# Redesigning the interface of a minibinder against FliW

This site on FliW, a flagellar assembly factor from Bacillaceae, posed a mixed chemical problem. A strand offered backbone hydrogen bonds, and beside it nonpolar side chains lay among acidic residues and lysines. A binder had to cover that surface while leaving the charges either paired or in contact with water.

FliW sequence: MKVATKYFGEVTVEDKEIVHFSQGLPGFRHINEFILLPLPDAPMYSVLQAVGEKETAFVTANPYLFFKDYEFDIDENSKVELQLETPEDVGLYCVLTVRDPFRESTINLQAPVVINKRTNQAKQLILNSSRYHTKHGIADQKAGDEHVNP

Starting sequence of the 92-residue minibinder: MSKKKKRKDGWRVVNESDEMKEARKLLKEARKKGVDVDKFNREKGIPVAVDPNGIIKLIVPAGLTEEEKKEEREKTKKKLIKEYKKEIKKRQ

In silico complex, binder last:
């Protein structure tokens, strides 16, 4: 199928590549289908692109690129909802708020996106932790001291 | 019969330690030799998820103490290194 994208023009993807958010994303509950597109020259970043809504796209990264101490729970209800059966199923992405210059960008550690790599079912979790917020500077060394950038 | 109840429902996702550098190297080498690392990890019972760039996420039972998590990291590291060295040697 063909998908209009915010950053890459029109791309052709197979139906099995569609990532399904049965409950949508917070703030975008009407959108249940996304595709995950690696940045060509920086594949540690990917764009989570809404199917059917070109302007809705989120730059994401594996949070461990920036925050070595990041850890969180996937609760039993979320495991069941996502059909997570073995550890290898887990794909992990956190949404960035991109700034210019890029070093001023922030990453949302409060709401990781978990994708079951086998089934392409996905959910954005909302963590109940005092350590993690929606904006952590990617140039910071630790989430624990939370150097919140304005 | 009331006991100390520690719920171990769910999973905890943790980062690899710096000491996992050898494990990352072995995973990269295995991928170059055609190993499907997710399938291999599942078959060998290695509780990690690996992203396309080789970053390892360790998956452990929720509710472990910090000491228990350290033990799980070490156990998983040793098992990963052992199994991947054997598989890479087999494919030389």
């Amino acid at each position: 199928m063909k998908v209009a994208t915010k950053y890459f023009g029109e791309v052709t993807v197979e139906d099995k590549e569609i990532v399904h958010f049965s409950q949508g994303l917070p703030g975008f509950r009407h959108i249940n289908e996304f595709i995950l597109l690696p940045l060509p020259d920086a594949p540690m970043y990917s764009v989570l692109q809404a199917v059917g809504e070109k302007e809705t796209a989120f730059v994401t990264a594996n949070p461990y690129l920036f925050f070595k101490d990041y850890e969180f729970d996937i609760d039993e209800n979320s495991k069941v909802e996502l059909q997570l059966e073995t550890p290898e199923d887990v794909g992990l992405y956190c949404v960035l708020t991109v700034r210019d210059p890029f070093r001023e960008s922030t990453i949302n550690l409060q709401a990781p996106v978990v994708i079951n790599k086998r089934t392409n079912q996905a959910k954005q979790l909302i963590l109940n932790s005092s350590r993690y917020h929606t904006k952590h500077g990617i140039a910071d060394q630790k989430a624990g001291d939370e150097h919140v950038n304005p | 019969m009331s006991k100390k109840k520690k719920r171990k429902d769910g999973w905890r996702v943790v980062n690899e330690s710096d000491e996992m550098k050898e494990a990352r190297k072995l995973l990269k080498e295995a991928r170059k030799k055609g190993v499907d690392v997710d399938k291999f990890n599942r078959e060998k019972g290695i509780p990690v998820a690996v992203d396309p760039n080789g970053i390892i996420k360790l998956i452990v039972p929720a509710g472990l103490t910090e000491e228990e998590k350290k033990e799980e990291r070490e156990k998983t590291k040793k098992k990963l290194i052992k199994e991947y060295k054997k598989e890479i040697k087999k494919r030389q």

All structures and binding changes described here were computed by a model, not measured.

At the start, the binder's first strand paired with FliW at Phe72 and Ile74. Its second and third strands lay against the target's Tyr64, Leu65, Pro87, Val90 and Leu92, and its second helix met FliW's Glu88 and Lys117. Each design made replacements in the best binder so far, called the reference, and was compared with it.

## Glu16Ser

Glu16Ser gave a large predicted gain and became the reference. Neither side chain at this loop position kept a steady contact with the target. Elsewhere, binder Arg42 exchanged a backbone hydrogen bond to FliW's Glu88 for a salt bridge. Removing a negative charge near an acidic target may have helped, but the contacts did not clearly explain the gain.

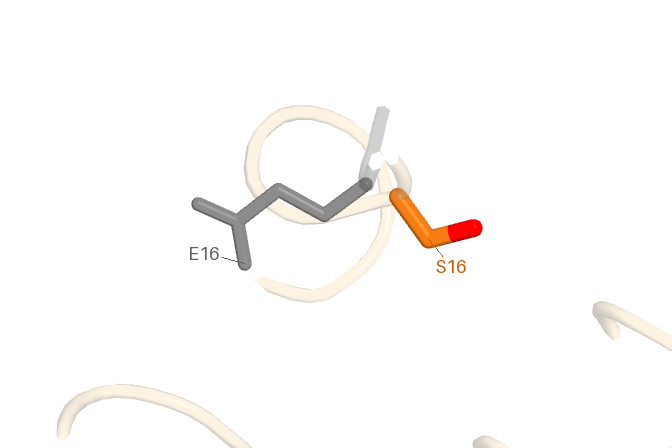
Glu16Ser, with the old side chain gray and the new one orange; target residues, blue in other close-ups, were too distant to draw. Throughout, dashed lines are the polar contacts of just the one model drawn; the text goes by what most predictions agree on, which may be fewer bonds.

## Trp11Tyr

Trp11Tyr was predicted to impair binding severely and was dropped. The tryptophan, in the first strand, had formed a backbone hydrogen bond with FliW's Ile74 and nestled against its Lys79, Leu84, Glu85, Thr86, Pro87 and Val90. With tyrosine, the model could not place the binder reliably. The smaller ring probably covered too little of this broad patch.

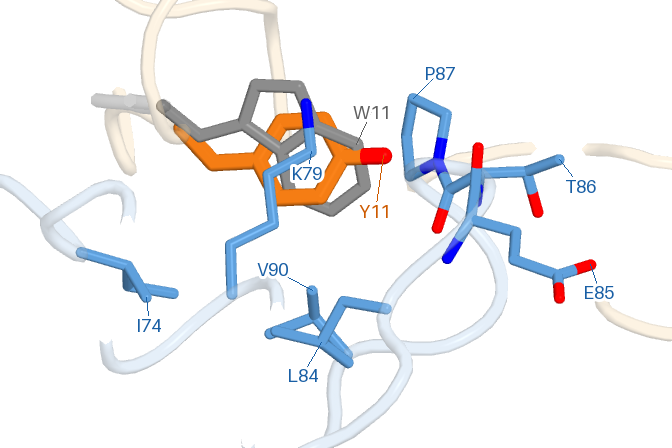
Trp11Tyr among target residues including Ile74, Lys79, Leu84, Pro87 and Val90.

## Asp18Leu and Asp51Gly

Together, Asp18Leu and Asp51Gly brought a large predicted loss, so the reference stood. Binder Asp18, in a loop, had formed a salt bridge with FliW's Lys68, while Asp51, in the second strand, had hydrogen-bonded to FliW's Asn62. Neither new residue held a lasting contact, and either missing interaction could have been responsible.

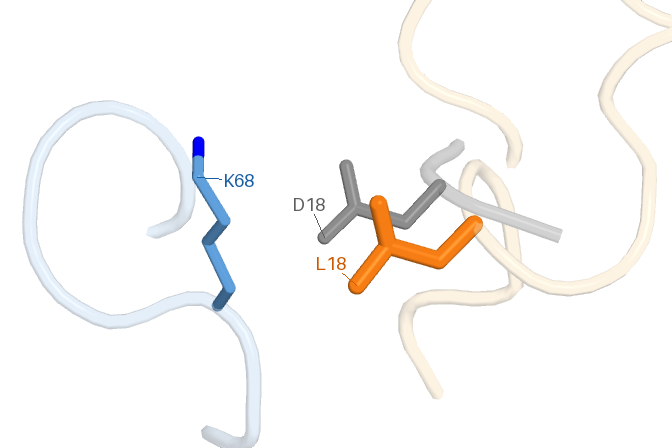
Asp18Leu shown with target Lys68.

## Trp11Leu

By the model, the Trp11Leu design was far less likely to bind, and it was set aside. As with tyrosine, no dependable arrangement of the complex emerged. Neither a smaller aromatic nor an aliphatic side chain could stand in, suggesting that the patch around FliW's Leu84 and Pro87 needed the wide, flat indole.

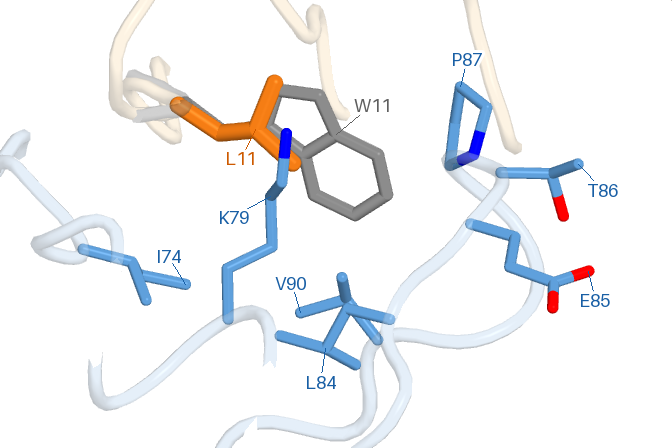
Trp11Leu with target Ile74, Lys79, Val90 and the stretch from Leu84 to Pro87.

## Ala49Arg

Ala49Arg was predicted to destabilize the complex greatly and was not kept. The second-strand alanine had rested against FliW's Glu88 and Val90, whereas arginine left the binder's placement uncertain. Although arginine can pair with glutamate, there was probably too little room for it here.

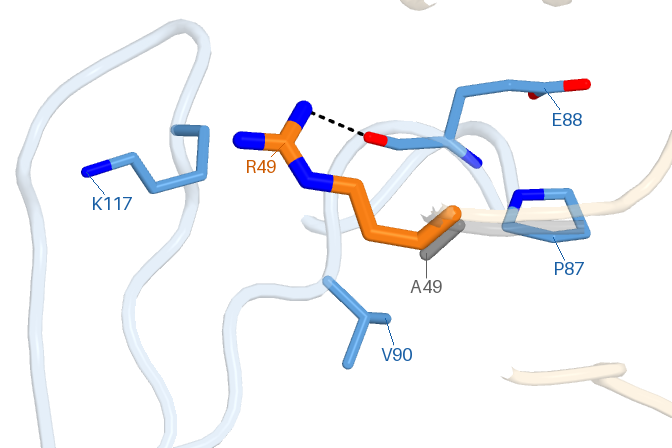
Ala49Arg beside target Pro87, Glu88, Val90 and Lys117.

## Asp9Lys and Asn15Gly

The combination of Asp9Lys and Asn15Gly was predicted to improve binding, and both joined Ser16 in the reference. Binder Asp9, in a loop, had only grazed FliW's Glu76 and Lys79. Lysine lay against that glutamate, a better match in charge, and made a backbone hydrogen bond to the target's Lys79.

In the first strand, Asn15 had touched FliW's Tyr64 and hydrogen-bonded to the backbone of its Lys68. Glycine merely brushed them, though it may have let the backbone adjust. Neither replacement was tried alone, so the credit could not be divided.

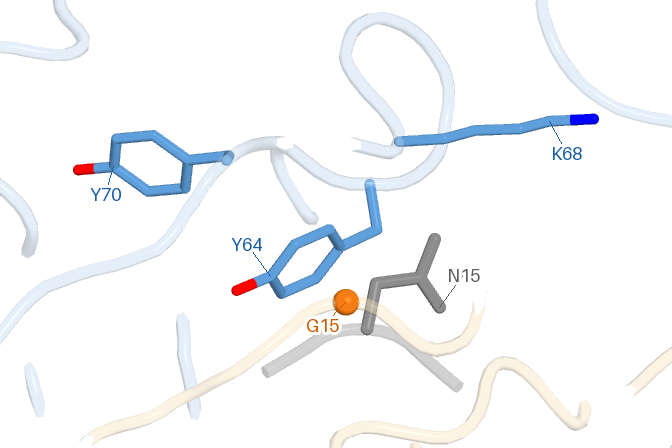
Asn15Gly near target Tyr64, Lys68 and Tyr70.

## Val13Ile

Val13Ile produced a predicted loss, and valine stayed. Both residues, in the first strand, contacted FliW's Tyr64, Phe72 and Ile74 and kept the backbone pairing with its Phe72. The unchanged contacts offered no explanation, although the extra carbon may have crowded a snug fit.

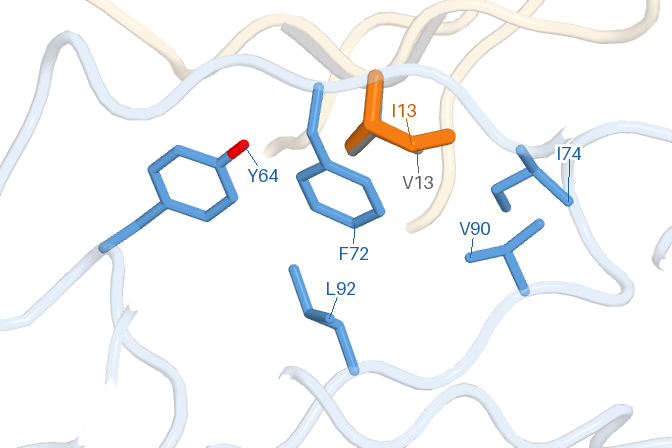
Val13Ile surrounded by target Tyr64, Phe72, Ile74, Val90 and Leu92.

## Ile55Val

Ile55Val was predicted to be harmful and was discarded. From the third strand, isoleucine had reached both Asn62 and Leu65 of FliW. Valine, one carbon smaller, reached only the leucine, so reduced packing was a likely cause.

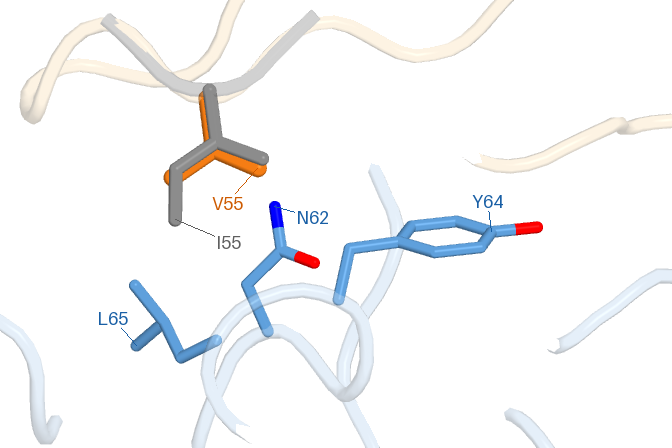
Ile55Val facing target Asn62, Tyr64 and Leu65.

## Ile55Thr

Ile55Thr made the design less likely to bind, by the model, and isoleucine was retained. Threonine touched FliW's Tyr64 in place of Asn62 and Leu65. New contacts from binder Ala49 to target Glu88 and from binder Lys57 to target Val90 did not compensate. Both replacements at position 55 pointed to a need for isoleucine's nonpolar reach.

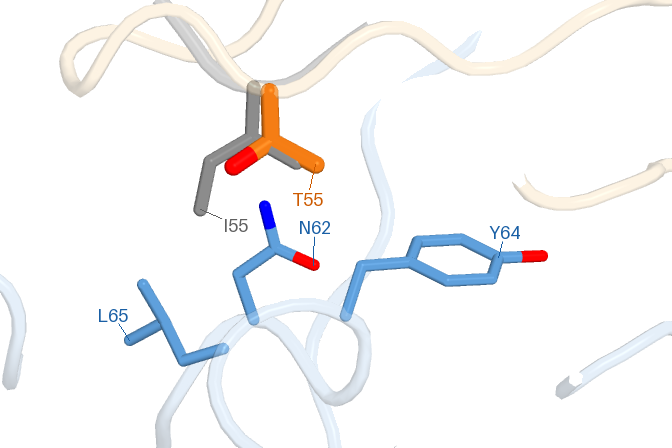
Ile55Thr alongside target Asn62, Tyr64 and Leu65.

## Gly15Asp

Gly15Asp led to a large predicted loss and was rejected. Aspartate lay against FliW's Tyr64 and Lys68, which glycine had scarcely reached, but formed no salt bridge. Added contact can carry a cost: here, perhaps, from shielding a carboxylate from water or restricting the backbone.

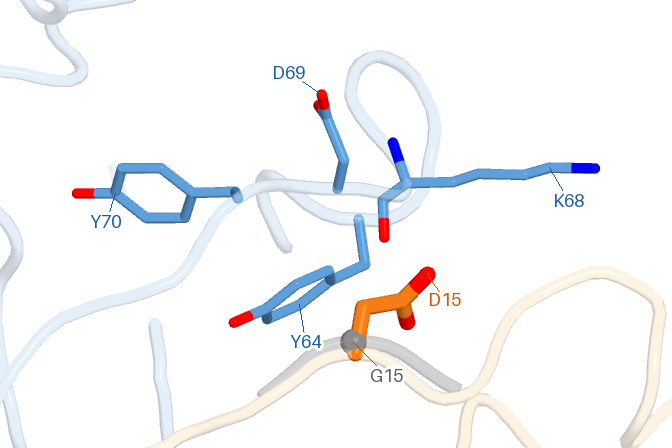
Gly15Asp with target Tyr64, Lys68, Asp69 and Tyr70.

## Ile59Glu

Ile59Glu was predicted to be very harmful, leaving the reference unchanged. The third-strand isoleucine had covered FliW's Pro87 and Val90, and with glutamate the model found no trustworthy way to dock the binder. Those nonpolar side chains presumably offered a charge nothing in return for its lost water.

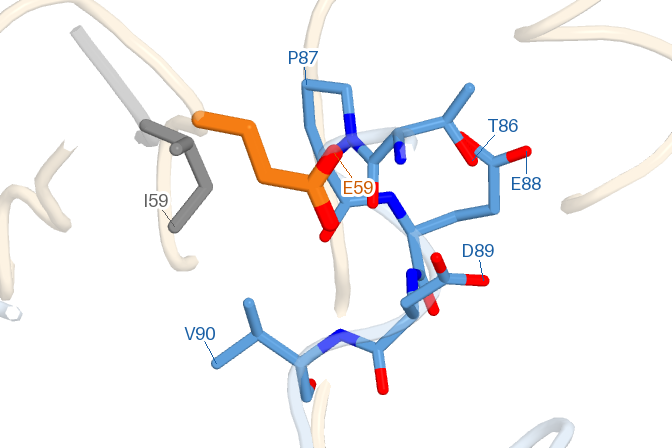
Ile59Glu, laid onto the earlier design's pose, with target residues Thr86 through Val90.

## Arg42Lys and Asn53Glu

Arg42Lys with Asn53Glu was predicted to be harmless but offered no advantage, so neither was carried forward. In the second helix, lysine still touched FliW's Glu88 but lacked arginine's salt bridge. Loop position 53 met FliW's Met44 with either side chain, and binder Gly10 gained a backbone hydrogen bond to target Glu76. The effects may have been small or may have cancelled.

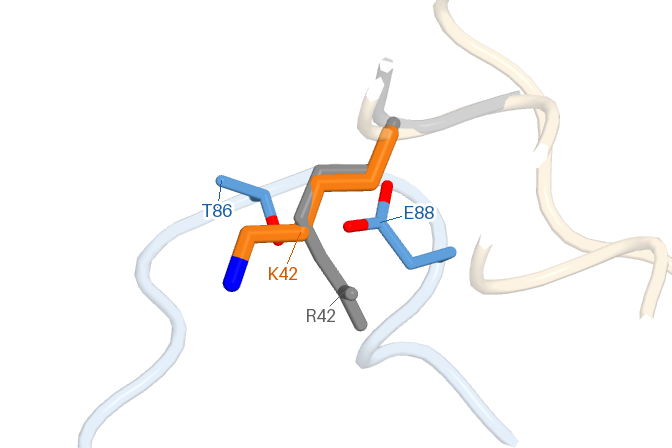
Arg42Lys next to target Thr86 and Glu88.

## Pro47Val

Pro47Val was predicted to destabilize the complex markedly, and proline remained. Valine preserved this loop's contact with FliW's Pro87, but binder Arg12 parted from target Phe72, and binder Arg42 lost its packing and salt bridge with target Glu88. These distant changes suggested that proline's rigid ring helped position other parts of the binder.

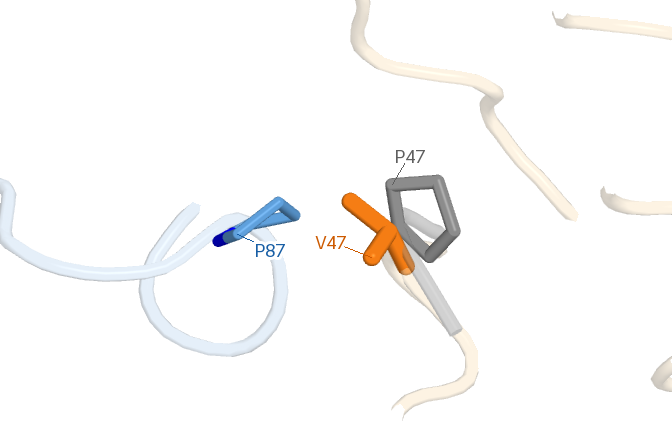
Pro47Val opposite target Pro87.

## Asp38Lys

Asp38Lys was predicted to impair binding and was not adopted. This second-helix position still touched FliW's Glu88 but lost its salt bridge with FliW's Lys117, which the new lysine may have repelled. Binder Asn41 took over from Arg42 in contacting target Glu88, and binder Pro47 left target Pro87, consistent with a local shift.

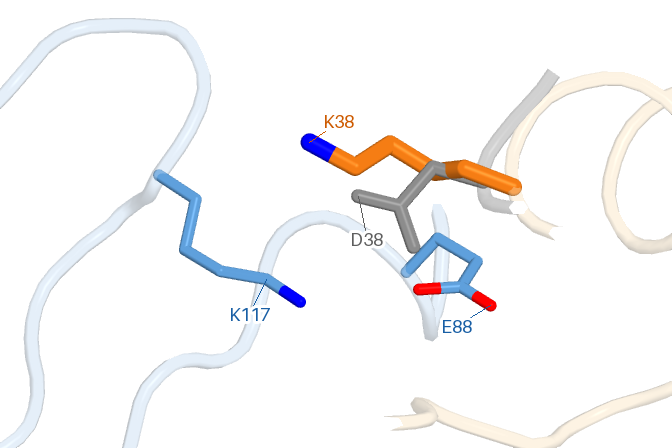
Asp38Lys with target Glu88 and Lys117.

## Lys57Met

Lys57Met was predicted to stabilize the complex and entered the reference. Both side chains extended from the third strand to FliW's Tyr64 and Leu92. Methionine is similarly long and flexible but uncharged, which probably suited these largely nonpolar partners. Binder Gly10 also gained a backbone hydrogen bond to target Glu76, and binder Ile55 reached target Tyr64, while binder Pro47 lost touch with target Pro87.

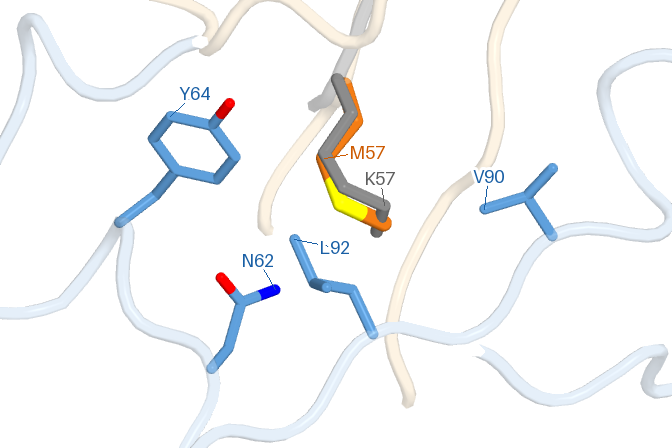
Lys57Met among target Asn62, Tyr64, Val90 and Leu92.

## The resulting binder

The best design carried Asp9Lys, Asn15Gly, Glu16Ser and Lys57Met. It showed a large predicted gain over the start, and its interface was modelled with confidence.

Final sequence: MSKKKKRKKGWRVVGSSDEMKEARKLLKEARKKGVDVDKFNREKGIPVAVDPNGIIMLIVPAGLTEEEKKEEREKTKKKLIKEYKKEIKKRQ

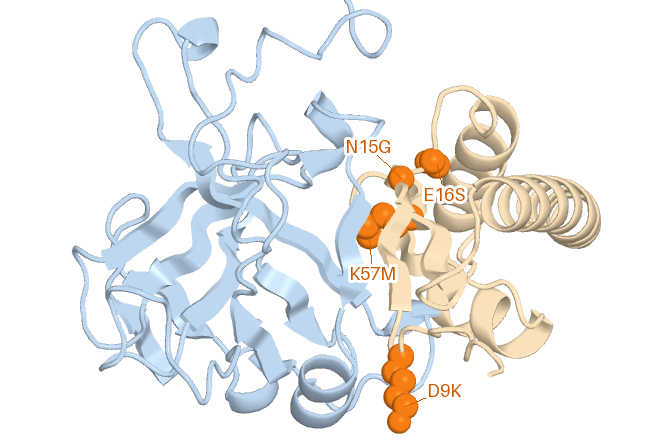
The whole final complex, with FliW pale blue, the binder pale orange and side chains that differ from the start as orange spheres.

## What FliW wanted from a binder

The predictions favored a strand paired with FliW's Phe72 and Ile74, supported by closely fitted nonpolar side chains. On the binder, these were a broad tryptophan at 11, valine at 13, a small alanine at 49, isoleucines at 55 and 59, and an uncharged methionine at 57.

Around that core, they favored proline at 47, serine at 16, and lysine at 9 together with glycine at 15. Aspartate was preferred at 38, opposite FliW's Lys117, as was keeping the pair of aspartates at 18 and 51. Positions 42 and 53 tolerated the one joint change tried.

By the model, the changes to avoid were smaller side chains at 11 or 55, extra bulk at 13 or 49, negative charge at 15 or 59, charge reversal at 38, and loss of the proline at 47.